The surface of this Pseudomonadota flavodoxin that the binder covered had two parts: an alanine-rich helix face, and a group of loops carrying tyrosines, glycines, a methionine and several charged side chains. The binder was a helical miniprotein of 78 residues.

Target sequence: MFHLPAAMRRRRLLTLFTAAALIPAMTHARPSRPLVVYLSRSGNTRAVAEIITEQTGGILFALEPQPPYPRDYQAQVAAAAKELADGSGHPLAAMPDLTGVERIYLGWPTWAMQLPSPVQTFLRQADLGGKTLCPFNTHAGYGVGDGFATLARLAPQSRILPGLSVEGGYEKKGILLAIQGQRRAAVARTVRAWLNS

Starting binder sequence: SLKEEIKEDMKEAEDWASEEGLKTFPKSIRKVIIAIYIKKIKYLKKRLDESEDKDLDDLKDRLEDVIEKFKELKKEYK

The predicted pose of the binder on its target:
């Protein structure tokens, strides 16, 4: 048994009192604003991210691939597919500041039936331990693919809540921004329901 | 309707399986593109299986044929 001076024992009790003080601070501290991080090419994922921001009061952050993907659709599909197949990744122009952030909404379009390489880069580089991840996804009618499974594998130290997946555009069919007008209002109702679940 | 939606998606899947559809990609990635298309077609088949609409049984068989065509095409690429 390691004996400590009486002053050291009081410091241990003060540490316990500071832990009790943290409980009141939790009741006085307003939750940090959630961060809404997203990747978007044709604006559909951005529209969902904006809706979430409007409904939560969060802070919006766009992931910007660097270098940018080709504007040509087939060239973008080829680049995305190659990166995902060989695991080469895709750099980002910047990372968001996660200081004090407790809740992150993370959004992406399904590319190549997978989580896009720039989003995987975000997950590998960000300090996500102890944070809550709320994933959201847009797709062209073929679902999430491996996206949520890959998220779970790359963020094992985070609490990942049930995600939202909605249909967006279909660039091969010339449907770039589908989530606008009445469709945006419908998606906003879906987001509201998801946030309250 | 779901039937018409799936018929349209299936026609697109058959176009993906054409040699002309694949030739829009560099040869070096065509095997990867085919693997992606197989995943998309399997998703369509899952939707058909979940519908339990017996009028869609012919579409299920056609999707299986498209999957087999993709598996054969995949063997032609490295």
């Amino acid at each position: 048994m390691f004996h400590l001076p009486a002053a050291m024992r009081r410091r241990r009790l003060l540490t316990l009192f500071t832990a009790a003080a943290l409980i009141p601070a939790m009741t006085h501290a307003r939750p940090s604003r959630p961060l809404v991080v997203y990747l978007s090419r044709s604006g559909n994922t951005r529209a969902v991210a904006e809706i979430i921001t409007e409904q939560t009061g969060g802070i919006l952050f766009a992931l910007e691939p660097q270098p940018p993907y080709p504007r040509d659709y087939q060239a973008q599909v080829a680049a995305a597919a190659k990166e995902l197949a060989d695991g080469s990744g895709h750099p980002l122009a910047a990372m968001p500041d996660l200081t004090g952030v407790e809740r992150i909404y993370l959004g992406w379009p399904t590319w190549a039936m997978q989580l896009p390489s720039p989003v995987q880069t975000f997950l590998r580089q960000a300090d996500l331990g102890g944070k809550t991840l709320c994933p959201f996804n847009t797709h062209a009618g073929y679902g999430v693919g491996d996206g949520f499974a890959t998220l779970a594998r790359l963020a094992p130290q985070s609490r990942i809540l049930p995600g939202l997946s909605v249909e967006g555009g279909y660039e091969k069919k010339g449907i770039l921004l589908a989530i606008q007008g009445q469709r945006r209002a419908a998606v906003a109702r879906t987001v509201r329901a998801w946030l309250n679940s | 309707s779901l039937k018409e939606e799936i018929k349209e998606d299936m026609k697109e899947a058959e176009d993906w399986a054409s040699e002309e559809g694949l030739k829009t990609f560099p040869k070096s990635i065509r095997k990867v593109i085919i693997a992606i298309y197989i995943k998309k077609i399997k998703y369509l088949k899952k939707r058909l299986d979940e519908s339990e609409d017996k009028d869609l049984d012919d579409l299920k068989d056609r999707l299986e044929d498209v999957i087999e065509k993709f598996k054969e095409l995949k063997k032609e690429y490295k």

All structures and outcomes here were computed, and remain plausible predictions that no measurement has checked.

## Step 1: Glu12→Arg

Glu12, in the binder's first helix, lay against target Tyr170, hydrogen-bonded to it and formed a salt bridge with target Lys173. Predicted binding after Glu12→Arg deteriorated sharply, and the starting design remained the current lead. Arginine kept the Tyr170 contacts but lost the salt bridge. It also brought a positive charge near target Lys172 and Lys173, making repulsion a likely cause.

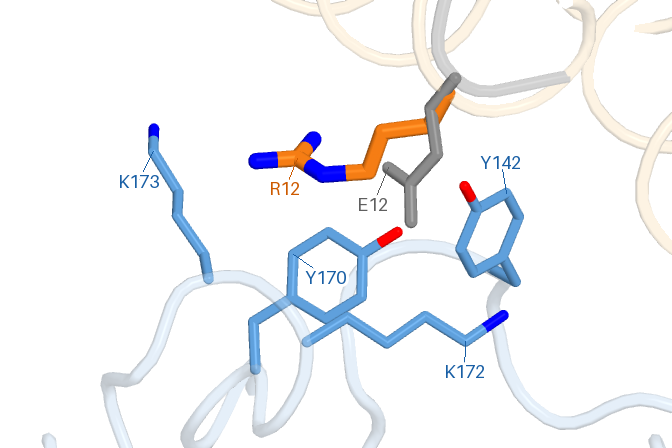
Binder Glu12→Arg, with the old side chain in gray, the new one in orange, and target Tyr142, Tyr170, Lys172 and Lys173 in blue. These views use one predicted model apiece and draw its polar contacts as dashes; only those that persist from model to model count as bonds in the text.

## Step 2: Lys39→His + Tyr43→Ile

In the binder's third helix, Lys39 touched target Met113 and paired with Asp146, while binder Tyr43 covered target Tyr142 and Gly143. The model suggested poorer binding for the double mutation, which was dropped.

His39 retained only Met113, and Ile43 only Tyr142. The binder shifted: its Asp61 reached target Lys173 and its Arg62 reached target Ala140 and Tyr142, while its Phe25 and Ile29 gave up contacts with the target helix. The lost salt bridge or the lost aromatic ring could have been responsible.

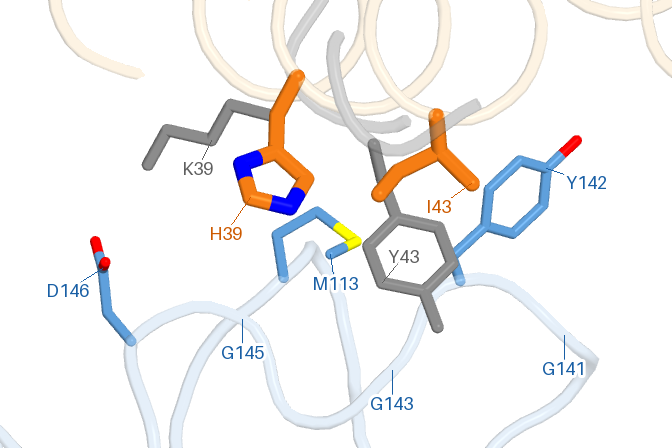
Binder Lys39→His + Tyr43→Ile beside target Met113, Tyr142, Gly143 and Asp146.

## Step 3: Glu12→Gln

This mutation put a neutral amide in place of the binder acid that contacted target Tyr170 and Lys173. Modelled engagement of the target persisted essentially unchanged, and the current lead stayed. Gln12 only grazed target Tyr170 and Lys172. The salt bridge therefore seemed dispensable, which supported added positive charge as the trouble with arginine.

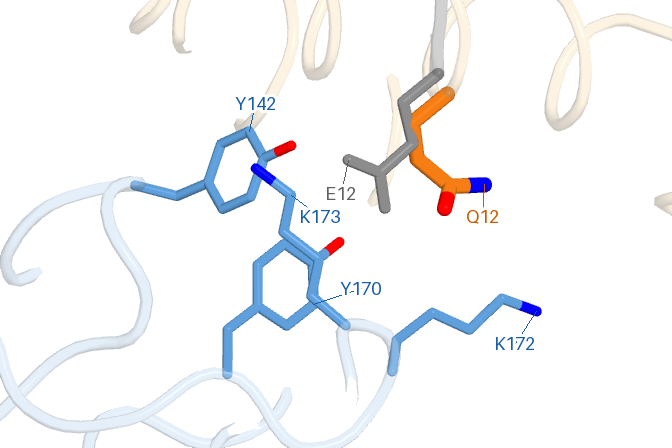
Binder Glu12→Gln near target Tyr170, Lys172 and Lys173.

## Step 4: Glu12→Asp

Here the binder acid facing target Tyr170 and Lys173 was shortened by one carbon. The variant was predicted to engage the target about as strongly as the current lead did, and was not adopted. Asp12 reproduced the glutamate's contacts, and binder Asp9 came to rest against target Tyr142. Either length of acid apparently fitted.

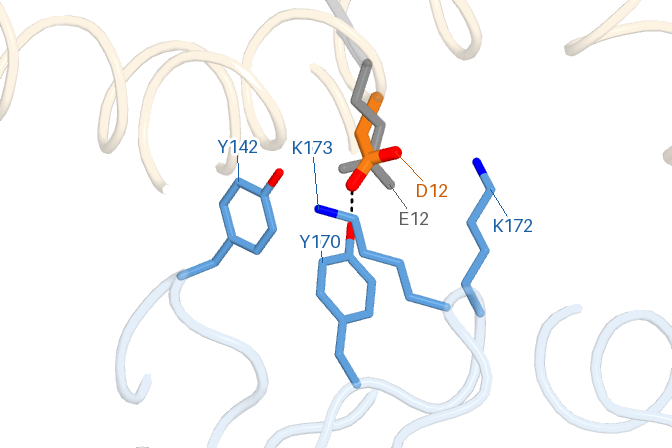
Binder Glu12→Asp with target Tyr142, Tyr170, Lys172 and Lys173.

## Step 5: Lys40→His

Binder Lys40, in the third helix, lay against target Met113 and Tyr142. The computed effect of Lys40→His was to weaken binding greatly, so lysine stayed. The variant could not be placed reliably on the target, leaving no new contacts to interpret. Lysine's long, flexible hydrocarbon stem may have fitted against the methionine and tyrosine in a way that a short, polar ring could not.

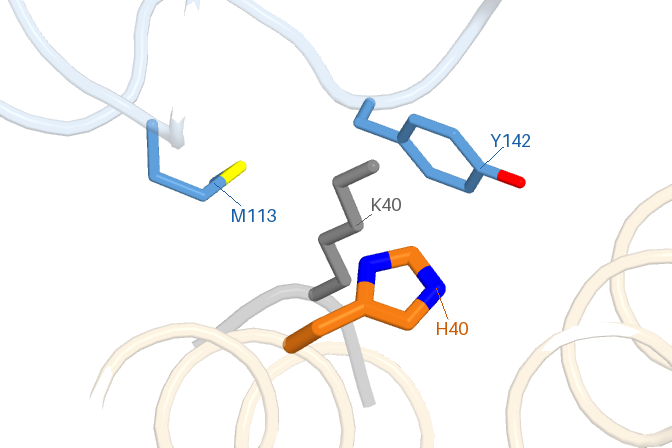
Binder Lys40→His beside target Met113 and Tyr142.

## Step 6: Asp9→Asn + Tyr37→Phe

Binder Asp9, in the first helix, formed a salt bridge with target Lys173, and binder Tyr37, in the third, brushed target Lys172. Predicted binding after these mutations remained comparable, and neither was kept.

Asn9 hydrogen-bonded to Lys173, leaned on target Tyr142 and bonded to that tyrosine through its own backbone. Phe37 had no lasting contact. Elsewhere, binder Glu8 met target Lys173, binder Trp16 met target Tyr73, and binder Glu5 approached the similarly charged target Glu167. Gains and losses may have cancelled.

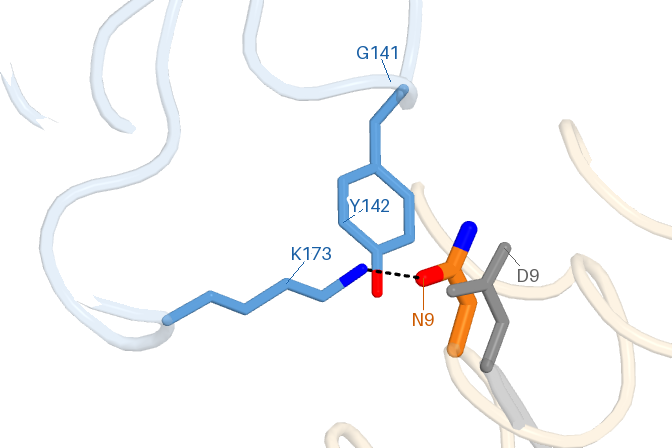
Binder Asp9→Asn near target Gly141, Tyr142 and Lys173.

## Step 7: Phe25→Tyr + Tyr43→Trp

Phe25, in a binder loop, rested on target Gln74 and Val77, and binder Tyr43 on target Tyr142 and Gly143. Evaluating the pair suggested poorer predicted binding, and it was set aside. Both larger rings kept their partners, and Trp43 added a hydrogen bond to the backbone of target Gly141. The contacts did not explain the decline, nor could it be assigned to one mutation.

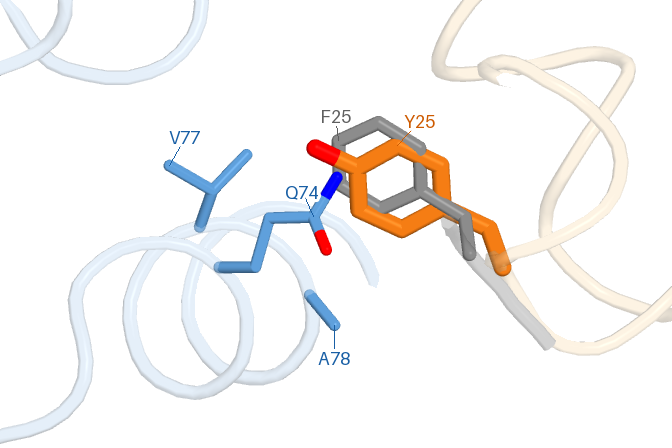
Binder Phe25→Tyr against target Gln74, Val77 and Ala78.

## Step 8: Val32→Lys

Val32, early in the binder's third helix, sat against Ala81 and Ala85 of the target helix. Modelled engagement by the Val32→Lys variant waned steeply, and valine was retained. No dependable bound arrangement emerged. The alanines' methyl groups probably suited a compact nonpolar partner and offered nothing to compensate for burying a long, charged one.

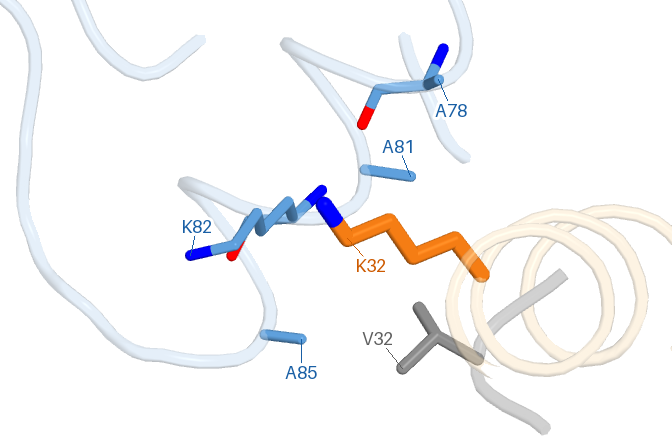
Binder Val32→Lys, overlaid on the earlier design's pose, with target Ala78, Ala81, Lys82 and Ala85.

## Step 9: Tyr37→Met + Leu44→Glu

In the binder's third helix, Tyr37 skimmed target Lys172 and Leu44 pressed against target Tyr142. This variant was expected to engage the target less strongly than the current lead did, and was discarded. Met37 found no consistent partner, while Glu44 still touched Tyr142. A carboxylate was plausibly a poorer neighbour for that ring than leucine, although the mutations were not tested separately.

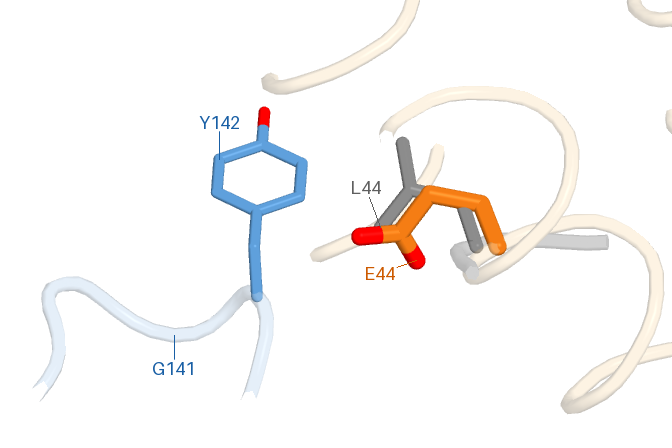
Binder Leu44→Glu beside target Gly141 and Tyr142.

## Step 10: Asp9→Lys

This mutation reversed the charge of binder Asp9, a salt-bridge partner of target Lys173. Its predicted effect was to strengthen binding, and the variant became the current lead.

Lys9 lay along target Gly141 and Tyr142, hydrogen-bonded to the backbone of target Ala140, and bonded through its own backbone to Tyr142. Binder Trp16 gained contact with target Gln74, though binder Glu5 again neared target Glu167. Asparagine had made similar Tyr142 contacts in step 6 without a net gain, so lysine's longer reach to Ala140 and Gly141 was a likely source of the benefit.

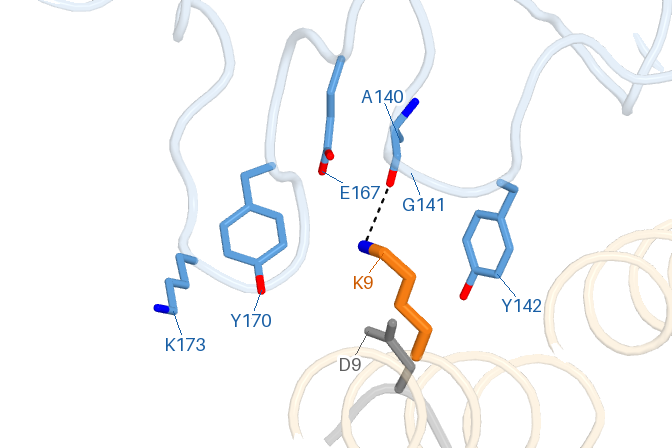
Binder Asp9→Lys with target Ala140, Gly141, Tyr142 and Lys173.

## Step 11: Ala13→Met

Ala13, in the binder's first helix, made no persistent contact with the target. Computed binding after Ala13→Met remained comparable to that of the current lead, which kept its alanine. Met13 reached target Tyr142, but binder Lys9 lost its backbone hydrogen bond to that residue, and binder Trp16 left target Gln74. The larger side chain seemed to trade existing contacts for a new one.

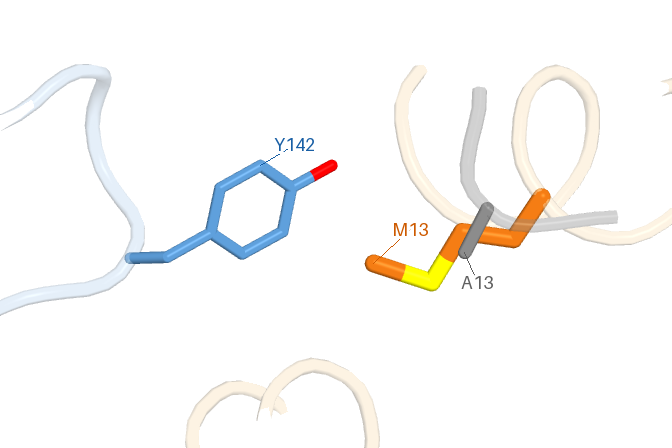
Binder Ala13→Met next to target Tyr142.

## Step 12: Glu8→Val + Ile29→Lys

Binder Glu8, in the first helix, made only glancing contact with target Tyr170 and Lys173, whereas Ile29, in a binder loop, nestled against target Ala78 and Lys82. Modelling suggested much poorer binding, and both mutations were rejected. The variant's position on the target was too uncertain to read contacts from. Replacing a hydrophobic residue with a positive one beside Lys82 was a plausible cause, but Val8 could also have contributed.

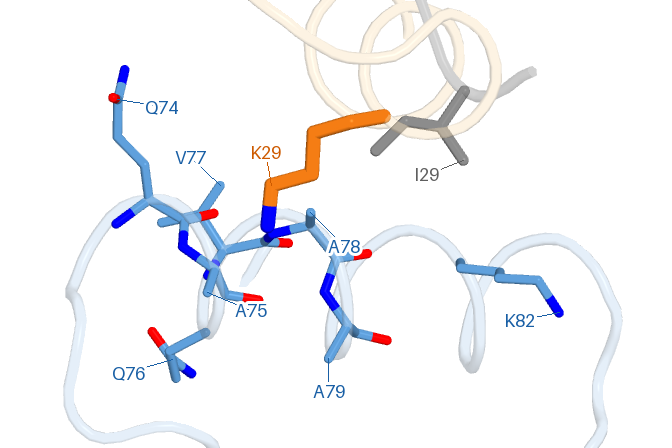
Binder Ile29→Lys, overlaid on the earlier design's pose, with target Gln74, Val77, Ala78 and Lys82.

## Step 13: Glu12→Asp + Tyr43→Phe

In the current lead, binder Glu12 hydrogen-bonded to target Tyr142, and binder Tyr43 still covered target Tyr142 and Gly143. Predicted engagement by the double variant intensified, and it became the current lead, with Lys9 carried along.

Asp12 hydrogen-bonded to target Tyr170, touched Lys172 and formed a salt bridge with Lys173. Phe43 kept the tyrosine's contacts, and the backbone of binder Thr24 gained a hydrogen bond to target Gln74. Aspartate had made little difference in step 4, so the gain may have come from removing the hydroxyl at position 43, from aspartate working better alongside Lys9, or from both.

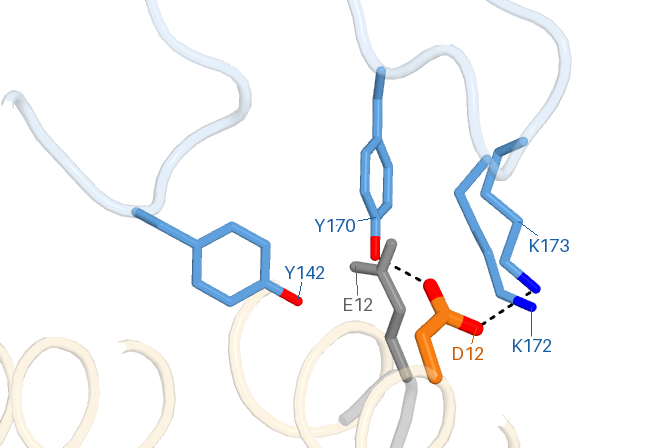
Binder Glu12→Asp among target Tyr142, Tyr170, Lys172 and Lys173.

## Step 14: Asp15→Glu + Phe43→Tyr

Binder Asp15, in the first helix, had no regular partner on the target, while binder Phe43 lay over target Tyr142 and Gly143. The variant was predicted to engage the target far less strongly than the current lead did, and was not taken forward.

Glu15 also lacked a stable contact, and Tyr43 touched target Gly141 as well as Tyr142 and Gly143, but the binder sat in a different orientation. This was consistent with a preference for phenylalanine in this background. However, the local contacts did not account for so large a loss, and an effect of Glu15 could not be excluded.

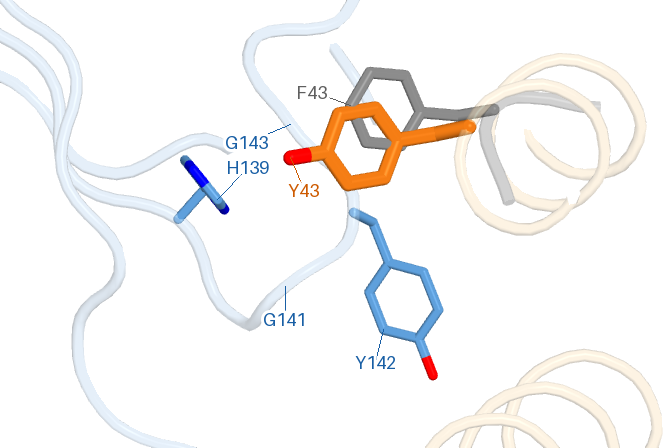
Binder Phe43→Tyr beside target His139, Gly141, Tyr142 and Gly143.

## Step 15: Asp12→Glu + Lys40→Leu

Binder Asp12 contacted target Tyr170, Lys172 and Lys173, and binder Lys40 spanned target Met113 and Tyr142. Together the mutations weakened modelled binding severely, and the current lead stood.

Glu12 hydrogen-bonded to target Tyr142 and Tyr170 and rested on the latter, without a salt bridge. Leu40 kept Tyr142 but missed Met113. Binder Glu8 and Lys9 parted from target Lys173 and Tyr170 respectively, and binder Glu5 moved away from target Glu167. As with histidine, a shorter residue at position 40 may have failed to span the site, though the return to glutamate could have shared the blame.

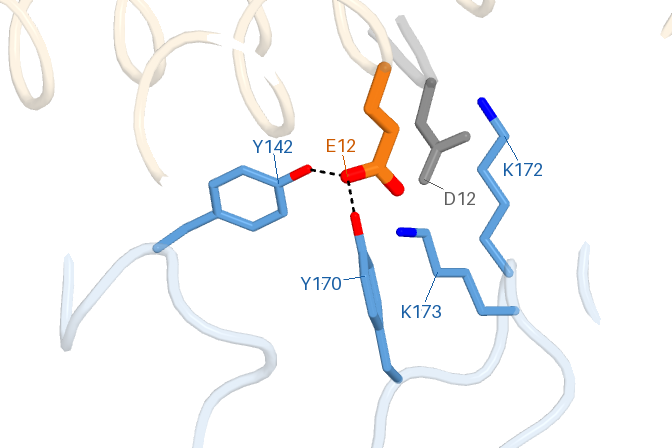
Binder Asp12→Glu near target Tyr142, Tyr170, Lys172 and Lys173.

## The resulting design and the target's preferences

The best design overall came from step 13 and carried Asp9→Lys + Glu12→Asp + Tyr43→Phe. It was predicted to bind far better than the starting design, with a confidently modelled interface.

Final binder sequence: SLKEEIKEKMKDAEDWASEEGLKTFPKSIRKVIIAIYIKKIKFLKKRLDESEDKDLDDLKDRLEDVIEKFKELKKEYK

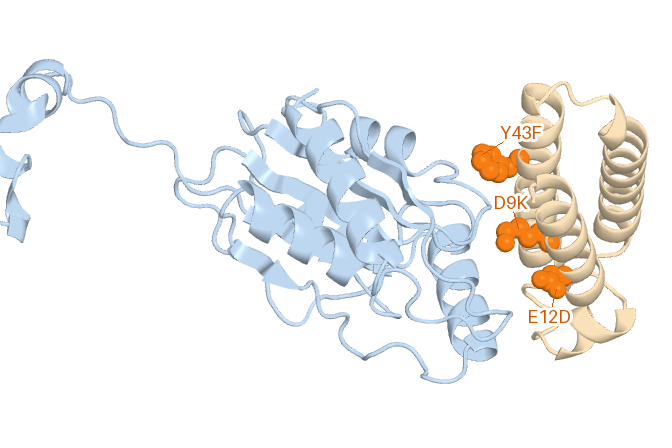
The whole final complex, with the target in pale blue, the binder in pale orange, and binder Lys9, Asp12 and Phe43 as orange spheres.

The predictions favored a binder that surrounded target Tyr142, here using positions 9, 40, 43 and 44. They favored lysine at 9, reaching the backbone of target Ala140, and lysine at 40, spanning to target Met113. Single mutations supported both choices. Phenylalanine at 43 and leucine at 44 were also preferred, though only on the evidence of paired mutations. Binder position 12, facing target Tyr170 and Lys173, accepted an acid or a neutral amide, with aspartate in the best combination.

Along the target helix, the favored design presented the hydrophobic side chains of Trp16, Phe25, Ile29 and Val32, with the clearest evidence for a compact nonpolar residue at 32. It also kept the salt bridge from binder Lys39 to target Asp146. Binder Ile36 touched target Ala112, and binder Thr24 and Arg47 hydrogen-bonded to target Gln74 and Gly141 respectively, but these positions, like Trp16, were never varied.

The predictions argued most directly against positive charge at binder positions 12 and 32 and against histidine at 40. More tentatively, they disfavored charge at 29 or 44, leucine at 40, and replacing the aromatic ring at 43 with either isoleucine or the bulkier tryptophan.